The nanobody in this series covers a surface of an acyl carrier protein from Acidobacteriota where a helix displays hydrophobic side chains, bordered by acidic residues on the helix and nearby loops.

Target sequence: MSDKTVAERVIRVFADFKKVPAEEITMDTTFEELGFDSLDGLNLVFELEEEFDLTIPDDRVASMKGVRQAVEGIEALLDAKEKGIDVNAAAMDEFKKQQAGAGSKKVDEGSEPA

Starting nanobody sequence: QVQLVESGGGLVQAGGSLRLSCAASGSISNAVREGWYRQAPGKQRELVATIRSSGRLRYADSVKGRFTISRDNAKNTVYLQMNSLKPEDTAVYYCRHYAIEDDEPVTYWGQGTQVTVSS

Structure prediction before any mutation:
Amino acid sequence: MSDKTVAERVIRVFADFKKVPAEEITMDTTFEELGFDSLDGLNLVFELEEEFDLTIPDDRVASMKGVRQAVEGIEALLDAKEKGIDVNAAAMDEFKKQQAGAGSKKVDEGSEPA
Amino acid sequence: QVQLVESGGGLVQAGGSLRLSCAASGSISNAVREGWYRQAPGKQRELVATIRSSGRLRYADSVKGRFTISRDNAKNTVYLQMNSLKPEDTAVYYCRHYAIEDDEPVTYWGQGTQVTVSS
């Protein structure tokens, strides 16, 4: 299918999003270095979801600060998907916690509805 | 204090149609992506359809050609038109919004609406 690594595909997504050549994006490139605000970060996550046909859990969205975190997160999600492991088990654990509390949590954006 | 309220669920015969609505109870002026997810008993939650503020659409393969997501910005409401329904579409359907508030990403979920497709 694709002969590109996860890293190469992520770098291209970042580069296309920022409209710069791929050579300007490296594994160490961060959202801060690119001048991304929260909207840019969220839209980039959605671009990555479409590129890899994934749903990125809310807690991993909150921790994504740059290329390296994106690559590592996506590699883990693809590996789990390939092995049939339910990555949303953490979402079910979070749901149980929410039944003890009220409302959505802004801090980690990872709370799933009941 | 924004709440998402789903409506339009119910019992329908296979081959039938339903239209789900998701209305925000407050003003969400900076929505980035809205969408629908579903979860059948004993199954993982799955993405059904999303619509981005740009109008860009995404559908699960299992619903392409049968379901249509749309948005009415004036009513702050997102719709899911579900045609040619199958028993496999039976699930609780959840609406979800992503927005930016005070330069922070915020997510909202509805409480869900049951869709049951009888054979």
């Amino acid at each position: 299918m694709s002969d590109k690594t996860v890293a190469e595909r992520v770098i291209r997504v970042f580069a296309d999003f920022k409209k710069v050549p791929a050579e300007e994006i490296t594994m160490d490139t961060t959202f801060e270095e690119l001048g991304f605000d929260s909207l840019d970060g969220l839209n980039l996550v959605f671009e990555l979801e479409e590129e890899f046909d994934l749903t990125i859990p809310d807690d991993r969205v909150a921790s994504m600060k740059g290329v390296r975190q994106a690559v590592e997160g996506i590699e883990a999600l693809l590996d789990a998907k390939e092995k049939g492991i339910d990555v949303n088990a953490a979402a079910m654990d979070e749901f149980k916690k929410q039944q003890a509390g009220a409302g959505s949590k802004k801090v980690d954006e990872g709370s799933e509805p009941a | 204090q924004v709440q998402l309220v789903e409506s339009g669920g119910g019992l329908v015969q296979a081959g039938g149609s339903l239209r789900l609505s998701c209305a925000a109870s407050g003003s969400i002026s900076n929505a980035v992506r809205e969408g629908w997810y579903r979860q059948a008993p004993g199954k993982q939650r799955e993405l059904v359809a999303t619509i981005r503020s740009s109008g860009r659409l995404r559908y699960a393969d299992s619903v392409k050609g049968r379901f249509t997501i749309s948005r009415d910005n004036a009513k702050n409401t997102v719709y899911l038109q579900m045609n040619s329904l199958k028993p496999e579409d039976t699930a609780v359907y959840y609406c979800r919004h992503y927005a930016i508030e005070d330069d922070e990403p915020v997510t909202y979920w509805g409480q869900g609406t049951q869709v049951t497709v009888s054979s």

Numbering runs sequentially along each chain, not by an antibody scheme. All structures and outcomes here are model predictions, and experiments might show otherwise. Each design makes replacements in the baseline, the best binder so far, beginning with the starting nanobody.

## Design 1: R56L

If we introduce R56L in CDR2, should we expect the binder to improve?

Result: No, expect a large decline. Binder R56 forms salt bridges with target E47 and E50, whereas the leucine variant cannot be placed reliably on the target. Leucine offers these carboxylates neither charge nor hydrogen bonds, which probably removes an anchor.

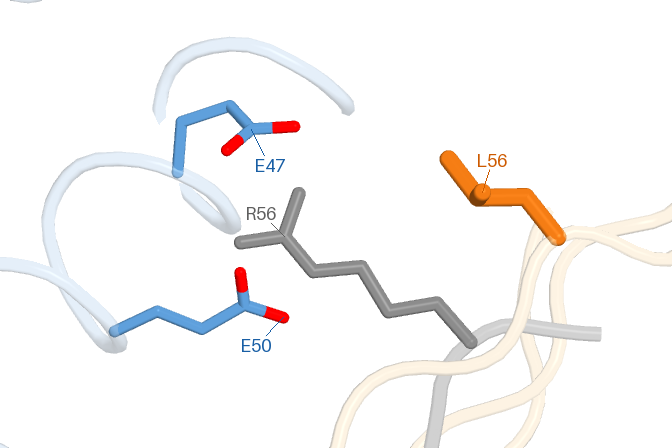
R56L beside target E47 and E50, with the old side chain gray, the new one orange and target residues blue. Each close-up shows one of several predicted models, with close polar atoms joined by dashes; only those that persist from model to model count as bonds in the text.

## Design 2: R96H

Does R96H in CDR3 gain or lose affinity compared with the baseline?

Result: It gains predicted affinity. The arginine's salt bridge to target D58 becomes a histidine hydrogen bond. The binder also shifts, and its D103 gains a hydrogen bond to the backbone of target S38. The shorter side chain may let CDR3 settle more comfortably while still engaging D58. R96H joins the baseline.

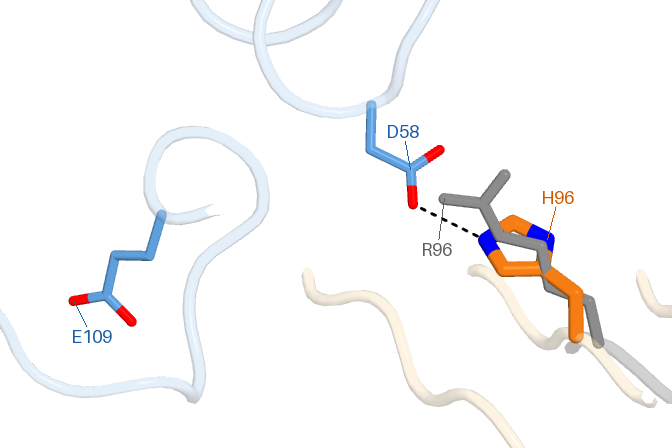
R96H with target D58 and E109.

## Design 3: R56H, I100N, Y108E

Could R56H, I100N and Y108E together cost the binder some of its grip?

Result: Yes, the predicted grip loosens greatly. Binder H56 only grazes target E50, giving up both salt bridges. In CDR3, I100 rests against target S38 and L39, which the polar N100 hardly reaches. Position 108 has no stable contact either way. Despite some new packing elsewhere, binder D103 also loses its bond to the target S38 backbone. Lost charge pairing and weaker hydrophobic contact are plausible causes, but cannot be separated here.

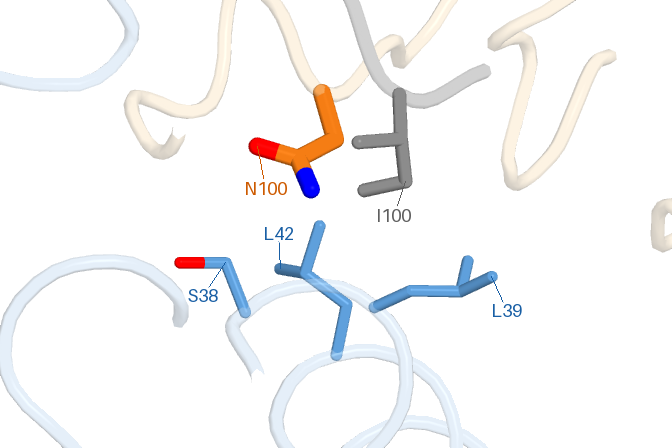
I100N near target S38, L39 and L42.

## Design 4: D103Q, V106I, T107N

Do the CDR3 replacements D103Q, V106I and T107N undermine what the baseline does well?

Result: No, the design keeps pace in the predictions. Binder Q103 retains its backbone hydrogen bond to target S38 but loses the aspartate's other bonds there. I106 brushes target S104, where valine had no lasting contact. N107 stays against target D58 but exchanges threonine's hydrogen bond to it for bonds to target Q98. Gains and losses may cancel, and none of these replacements is kept.

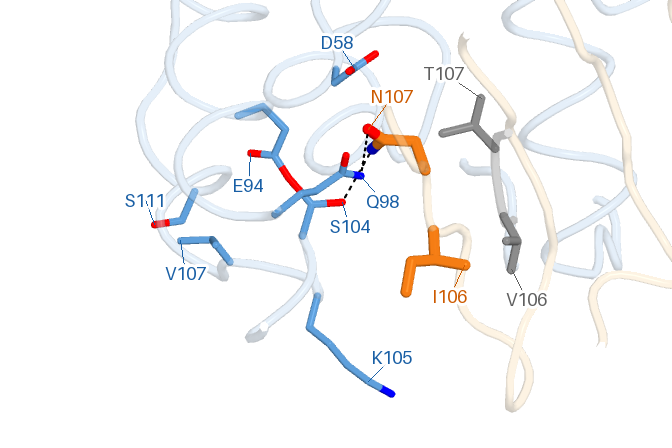
T107N and V106I among target residues including D58, Q98 and S104.

## Design 5: Y98F

What is the verdict on Y98F in CDR3?

Result: Strongly detrimental, by prediction. Binder Y98 lies against target L42, F46 and V61 and hydrogen-bonds to D58. Phenylalanine, lacking the hydroxyl, loses that bond and the F46 contact. The binder moves, gaining some contacts but separating its V32 from target L39, Q44 from target D86, and R52 from target E47. The hydroxyl appears to fix the ring's position, and the pose with it.

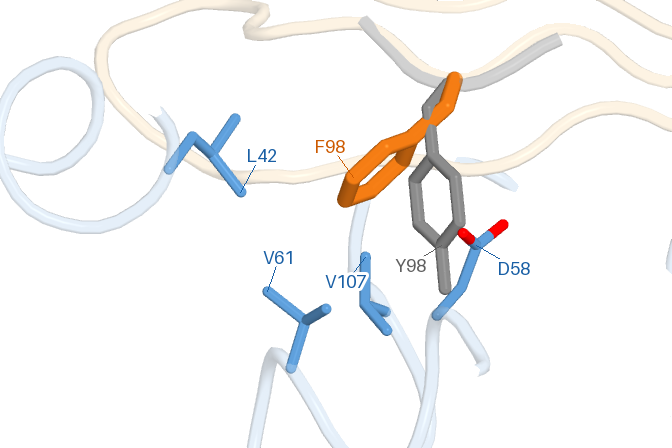
Y98F with target L42, D58 and V61, the old binder laid onto the new pose.

## Design 6: V32N

Should we expect V32N in CDR1 to improve the binder?

Result: No, expect a steep decline. Binder V32 nestles against target L39, L42 and F46. Asparagine only skims them, and the pose changes. A polar amide is probably a poor match for this hydrophobic patch.

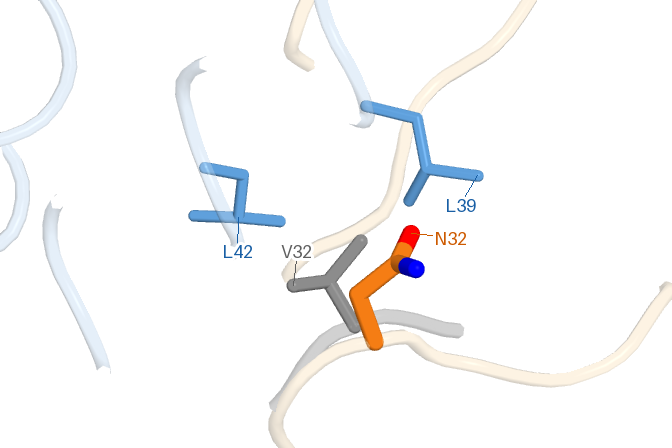
V32N with target L39 and L42, the old binder laid onto the new pose.

## Design 7: R33F, Y98E, T107S

Does combining R33F, Y98E and T107S gain or lose affinity?

Result: It loses a great deal of predicted affinity. No dependable binding pose emerges. In the baseline, binder R33 leans on target F46 and pairs with E49, while Y98 and T107 both hydrogen-bond to target D58. R33F removes a positive charge, and Y98E swaps a well-packed ring for a negative charge near D58. Either could hurt, though this design isolates no replacement.

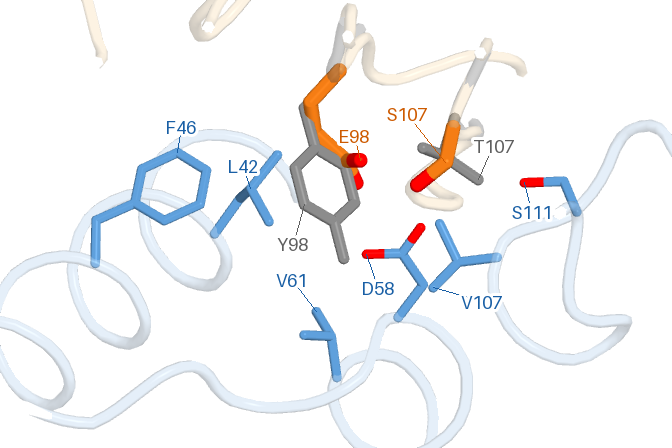
Y98E and T107S with target L42, F46, D58 and V61, the variant laid onto the earlier design's pose.

## Design 8: R33K, I100V, T107S

Could R33K, I100V and T107S weaken the binder's grip?

Result: No, the predicted grip tightens. Binder K33 preserves arginine's contact with target F46 and its salt bridge to E49. V100 still meets target S38 and L39, and S107 keeps the hydrogen bond to target D58, though not threonine's packing there. Binder Y98 now also presses against D58, and P105 against target L42. Smaller side chains of the same chemistry may allow a closer fit, but the credit belongs to the group. All three enter the baseline.

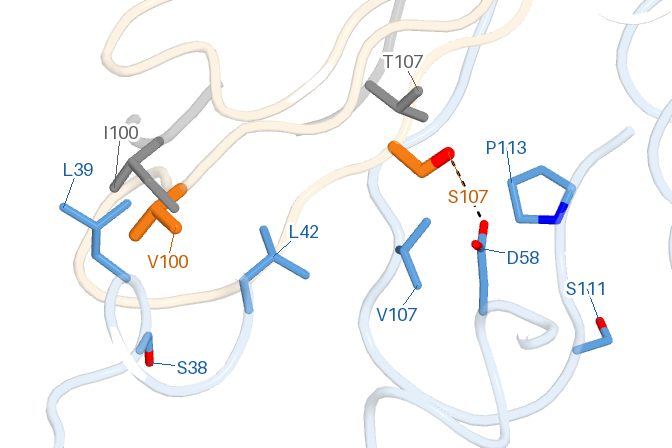
I100V and T107S with target residues including S38, L39, L42 and D58.

## Design 9: V32I

Does V32I undermine the baseline's hold on the target?

Result: Yes, it is predicted to undermine it severely. Isoleucine keeps valine's contacts with target L39 and F46 but loses L42. The binder shifts, and its R52 no longer hydrogen-bonds to target N43. Even one extra carbon seems more than this site accommodates.

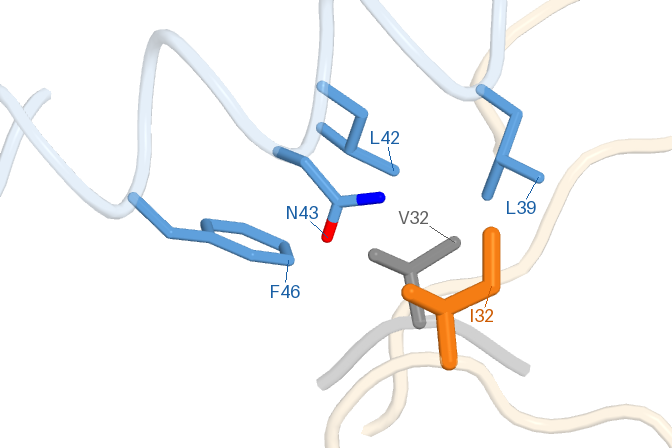
V32I with target L39, L42, N43 and F46.

## Design 10: A99Y

What is the verdict on A99Y in CDR3?

Result: Beneficial, according to the model. Alanine and tyrosine alike make only glancing contact with target L42, so the contacts do not explain the gain. The ring might support the loop's own shape, but that is conjecture. A99Y is carried forward.

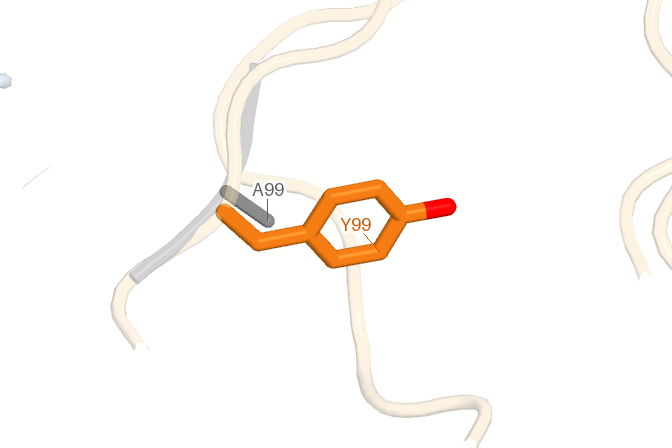
A99Y, with no target residue close enough to be drawn.

## Design 11: P105D

If we introduce P105D in CDR3, should we expect an improvement?

Result: No, expect a sharp decline. Both proline and aspartate sit against target L42, so no missing contact accounts for it. Proline restricts the backbone and may hold CDR3 in shape. A carboxylate beside leucine could add a further penalty.

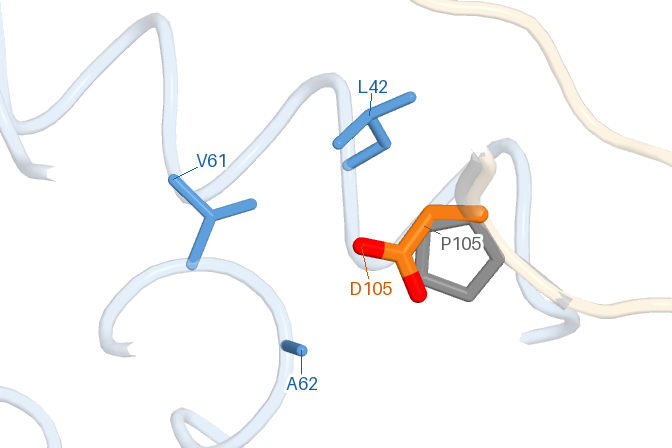
P105D with target L42, V61 and A62, the old binder laid onto the new pose.

## Design 12: R56K, Y99L, D103F

Does the variant with R56K, Y99L and D103F gain or lose affinity?

Result: It loses predicted affinity. Binder K56 pairs with target E50 alone, whereas arginine's broader charged group also reaches E47. L99, like tyrosine, scarcely meets target L42. F103 keeps only its backbone hydrogen bond to target S38, and the pose moves. The lost polar contacts and the removal of the favorable Y99 may all contribute.

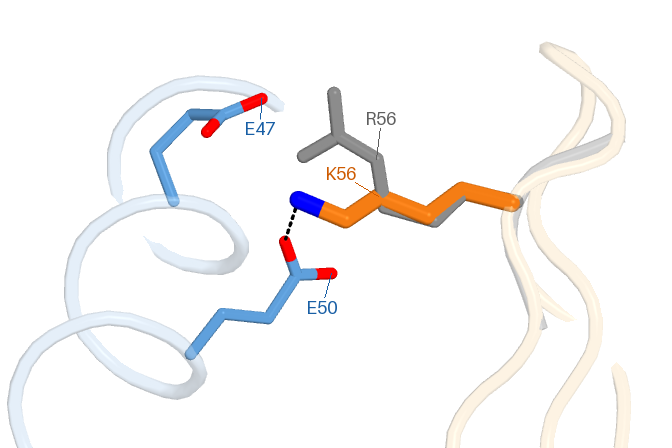
R56K with target E47 and E50, the old binder laid onto the new pose.

## Design 13: P105L

Could P105L cost the binder some of its grip?

Result: Yes, the modelled grip loosens greatly. Leucine keeps proline's contact with target L42 and adds V61, so the contacts alone do not explain the loss. Since both charged and hydrophobic replacements fare badly, proline's compact, rigid ring is probably what matters.

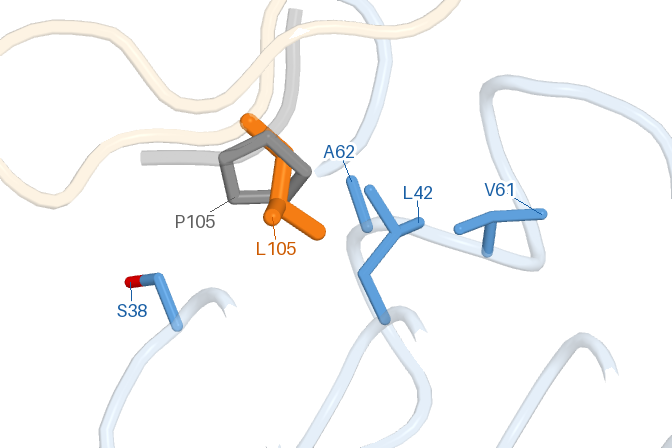
P105L with target S38, L42, V61 and A62, the old binder laid onto the new pose.

## Design 14: V32K, K33E, E104L

Do V32K, K33E and E104L undermine what the baseline does well?

Result: Yes, they are predicted to undermine it badly. The model finds no convincing placement for this binder. V32K brings a charge to the position facing target L39, L42 and F46, while K33E turns the partner of target E49 into a like charge. Binder E104 has only marginal contact with target S38, so the CDR1 replacements are the likelier causes, though none is isolated.

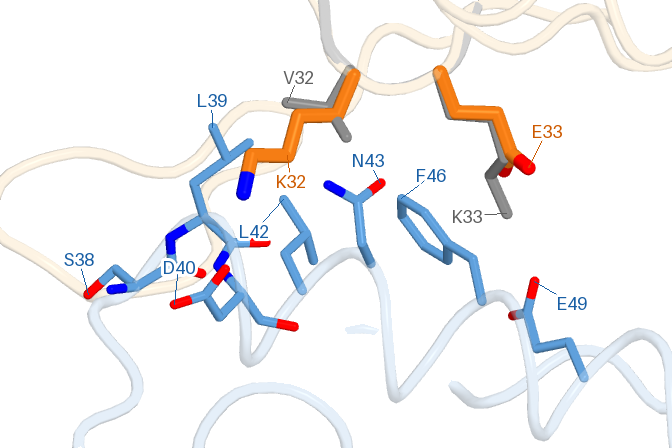
V32K and K33E with target L39, L42, F46 and E49, the variant laid onto the earlier design's pose.

## Design 15: V32Y

What is the verdict on V32Y?

Result: A large detriment is predicted. Tyrosine reaches target L39 and L42 but loses valine's contact with F46. As the binder shifts, its V100 leaves target L39 and its D103 loses the bond to the target S38 backbone. The bulky ring likely displaces neighboring CDR3.

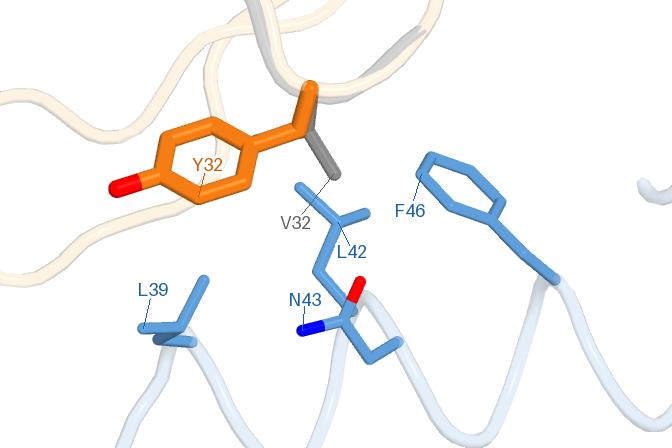
V32Y with target L39, L42, N43 and F46, the old binder laid onto the new pose.

## Design 16: V32S

Should we expect the binder to improve with V32S?

Result: No, expect a decline. Serine keeps only target L42 from valine's hydrophobic patch, and binder R52 loses its hydrogen bond to target N43. The drop is milder than with asparagine, isoleucine or tyrosine, perhaps because serine underfills the site without forcing the binder to move.

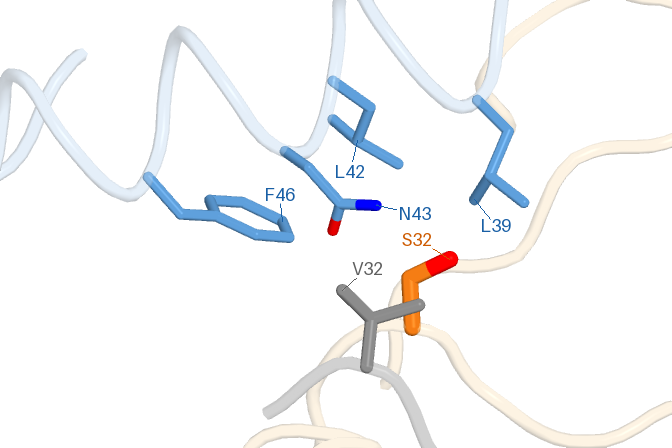
V32S with target L39, L42, N43 and F46.

## Design 17: R52N

Does R52N in CDR2 gain or lose affinity against the baseline?

Result: It loses much of its predicted affinity. Binder R52 hydrogen-bonds to target N43, lies along F46 and forms salt bridges with E47 and E50. The short, neutral asparagine just brushes E47. In the shifted pose, binder S53 takes over the bond to N43, but that apparently cannot replace arginine's reach and charge.

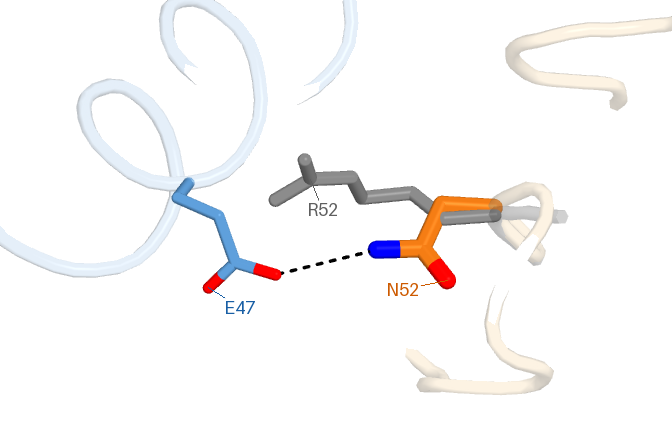
R52N with target E47, the old binder laid onto the new pose.

## What the target favors

The best binder is design 10, carrying R33K, R96H, A99Y, I100V and T107S. It is predicted to bind far better than the starting nanobody, with a confidently modelled interface.

Final sequence: QVQLVESGGGLVQAGGSLRLSCAASGSISNAVKEGWYRQAPGKQRELVATIRSSGRLRYADSVKGRFTISRDNAKNTVYLQMNSLKPEDTAVYYCHHYYVEDDEPVSYWGQGTQVTVSS

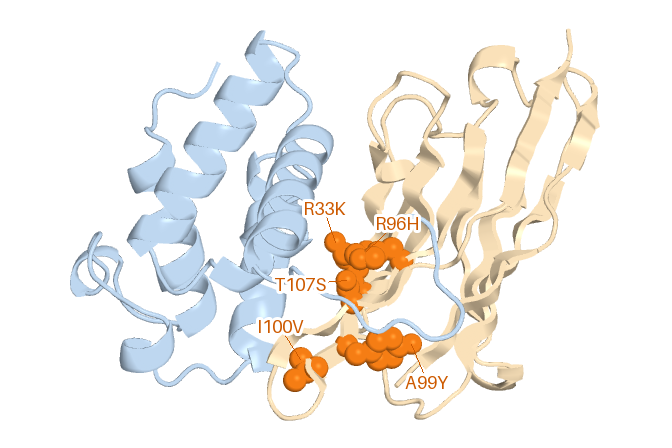
The final complex, with the target pale blue, the binder pale orange and side chains that differ from the start as orange spheres.

On the hydrophobic patch of target L39, L42 and F46, the predictions favor an exact fit. Binder position 32 prefers valine to every larger or more polar residue tried. Position 98 favors tyrosine, whose ring covers the patch while its hydroxyl reaches target D58. Proline is preferred at 105 and tyrosine over alanine at 99, possibly for loop shape.

Along the acidic border, the predictions favor long, positive side chains: binder R52 and R56 facing target E47 and E50, and K33 facing E49. Binder R58, never varied, also pairs with target E49 and D53. Target D58 is different, favoring histidine over arginine at binder position 96, amid hydrogen bonds from binder Y98, S107 and W109. Binder V100 and D103 hold the edge at target S38, although their individual contributions remain untested.

The predictions argue against removing the CDR2 arginines, placing negative charges opposite the acidic border, dropping the binder's Y98 hydroxyl, or replacing its V32 or P105, even with a residue that makes more contact.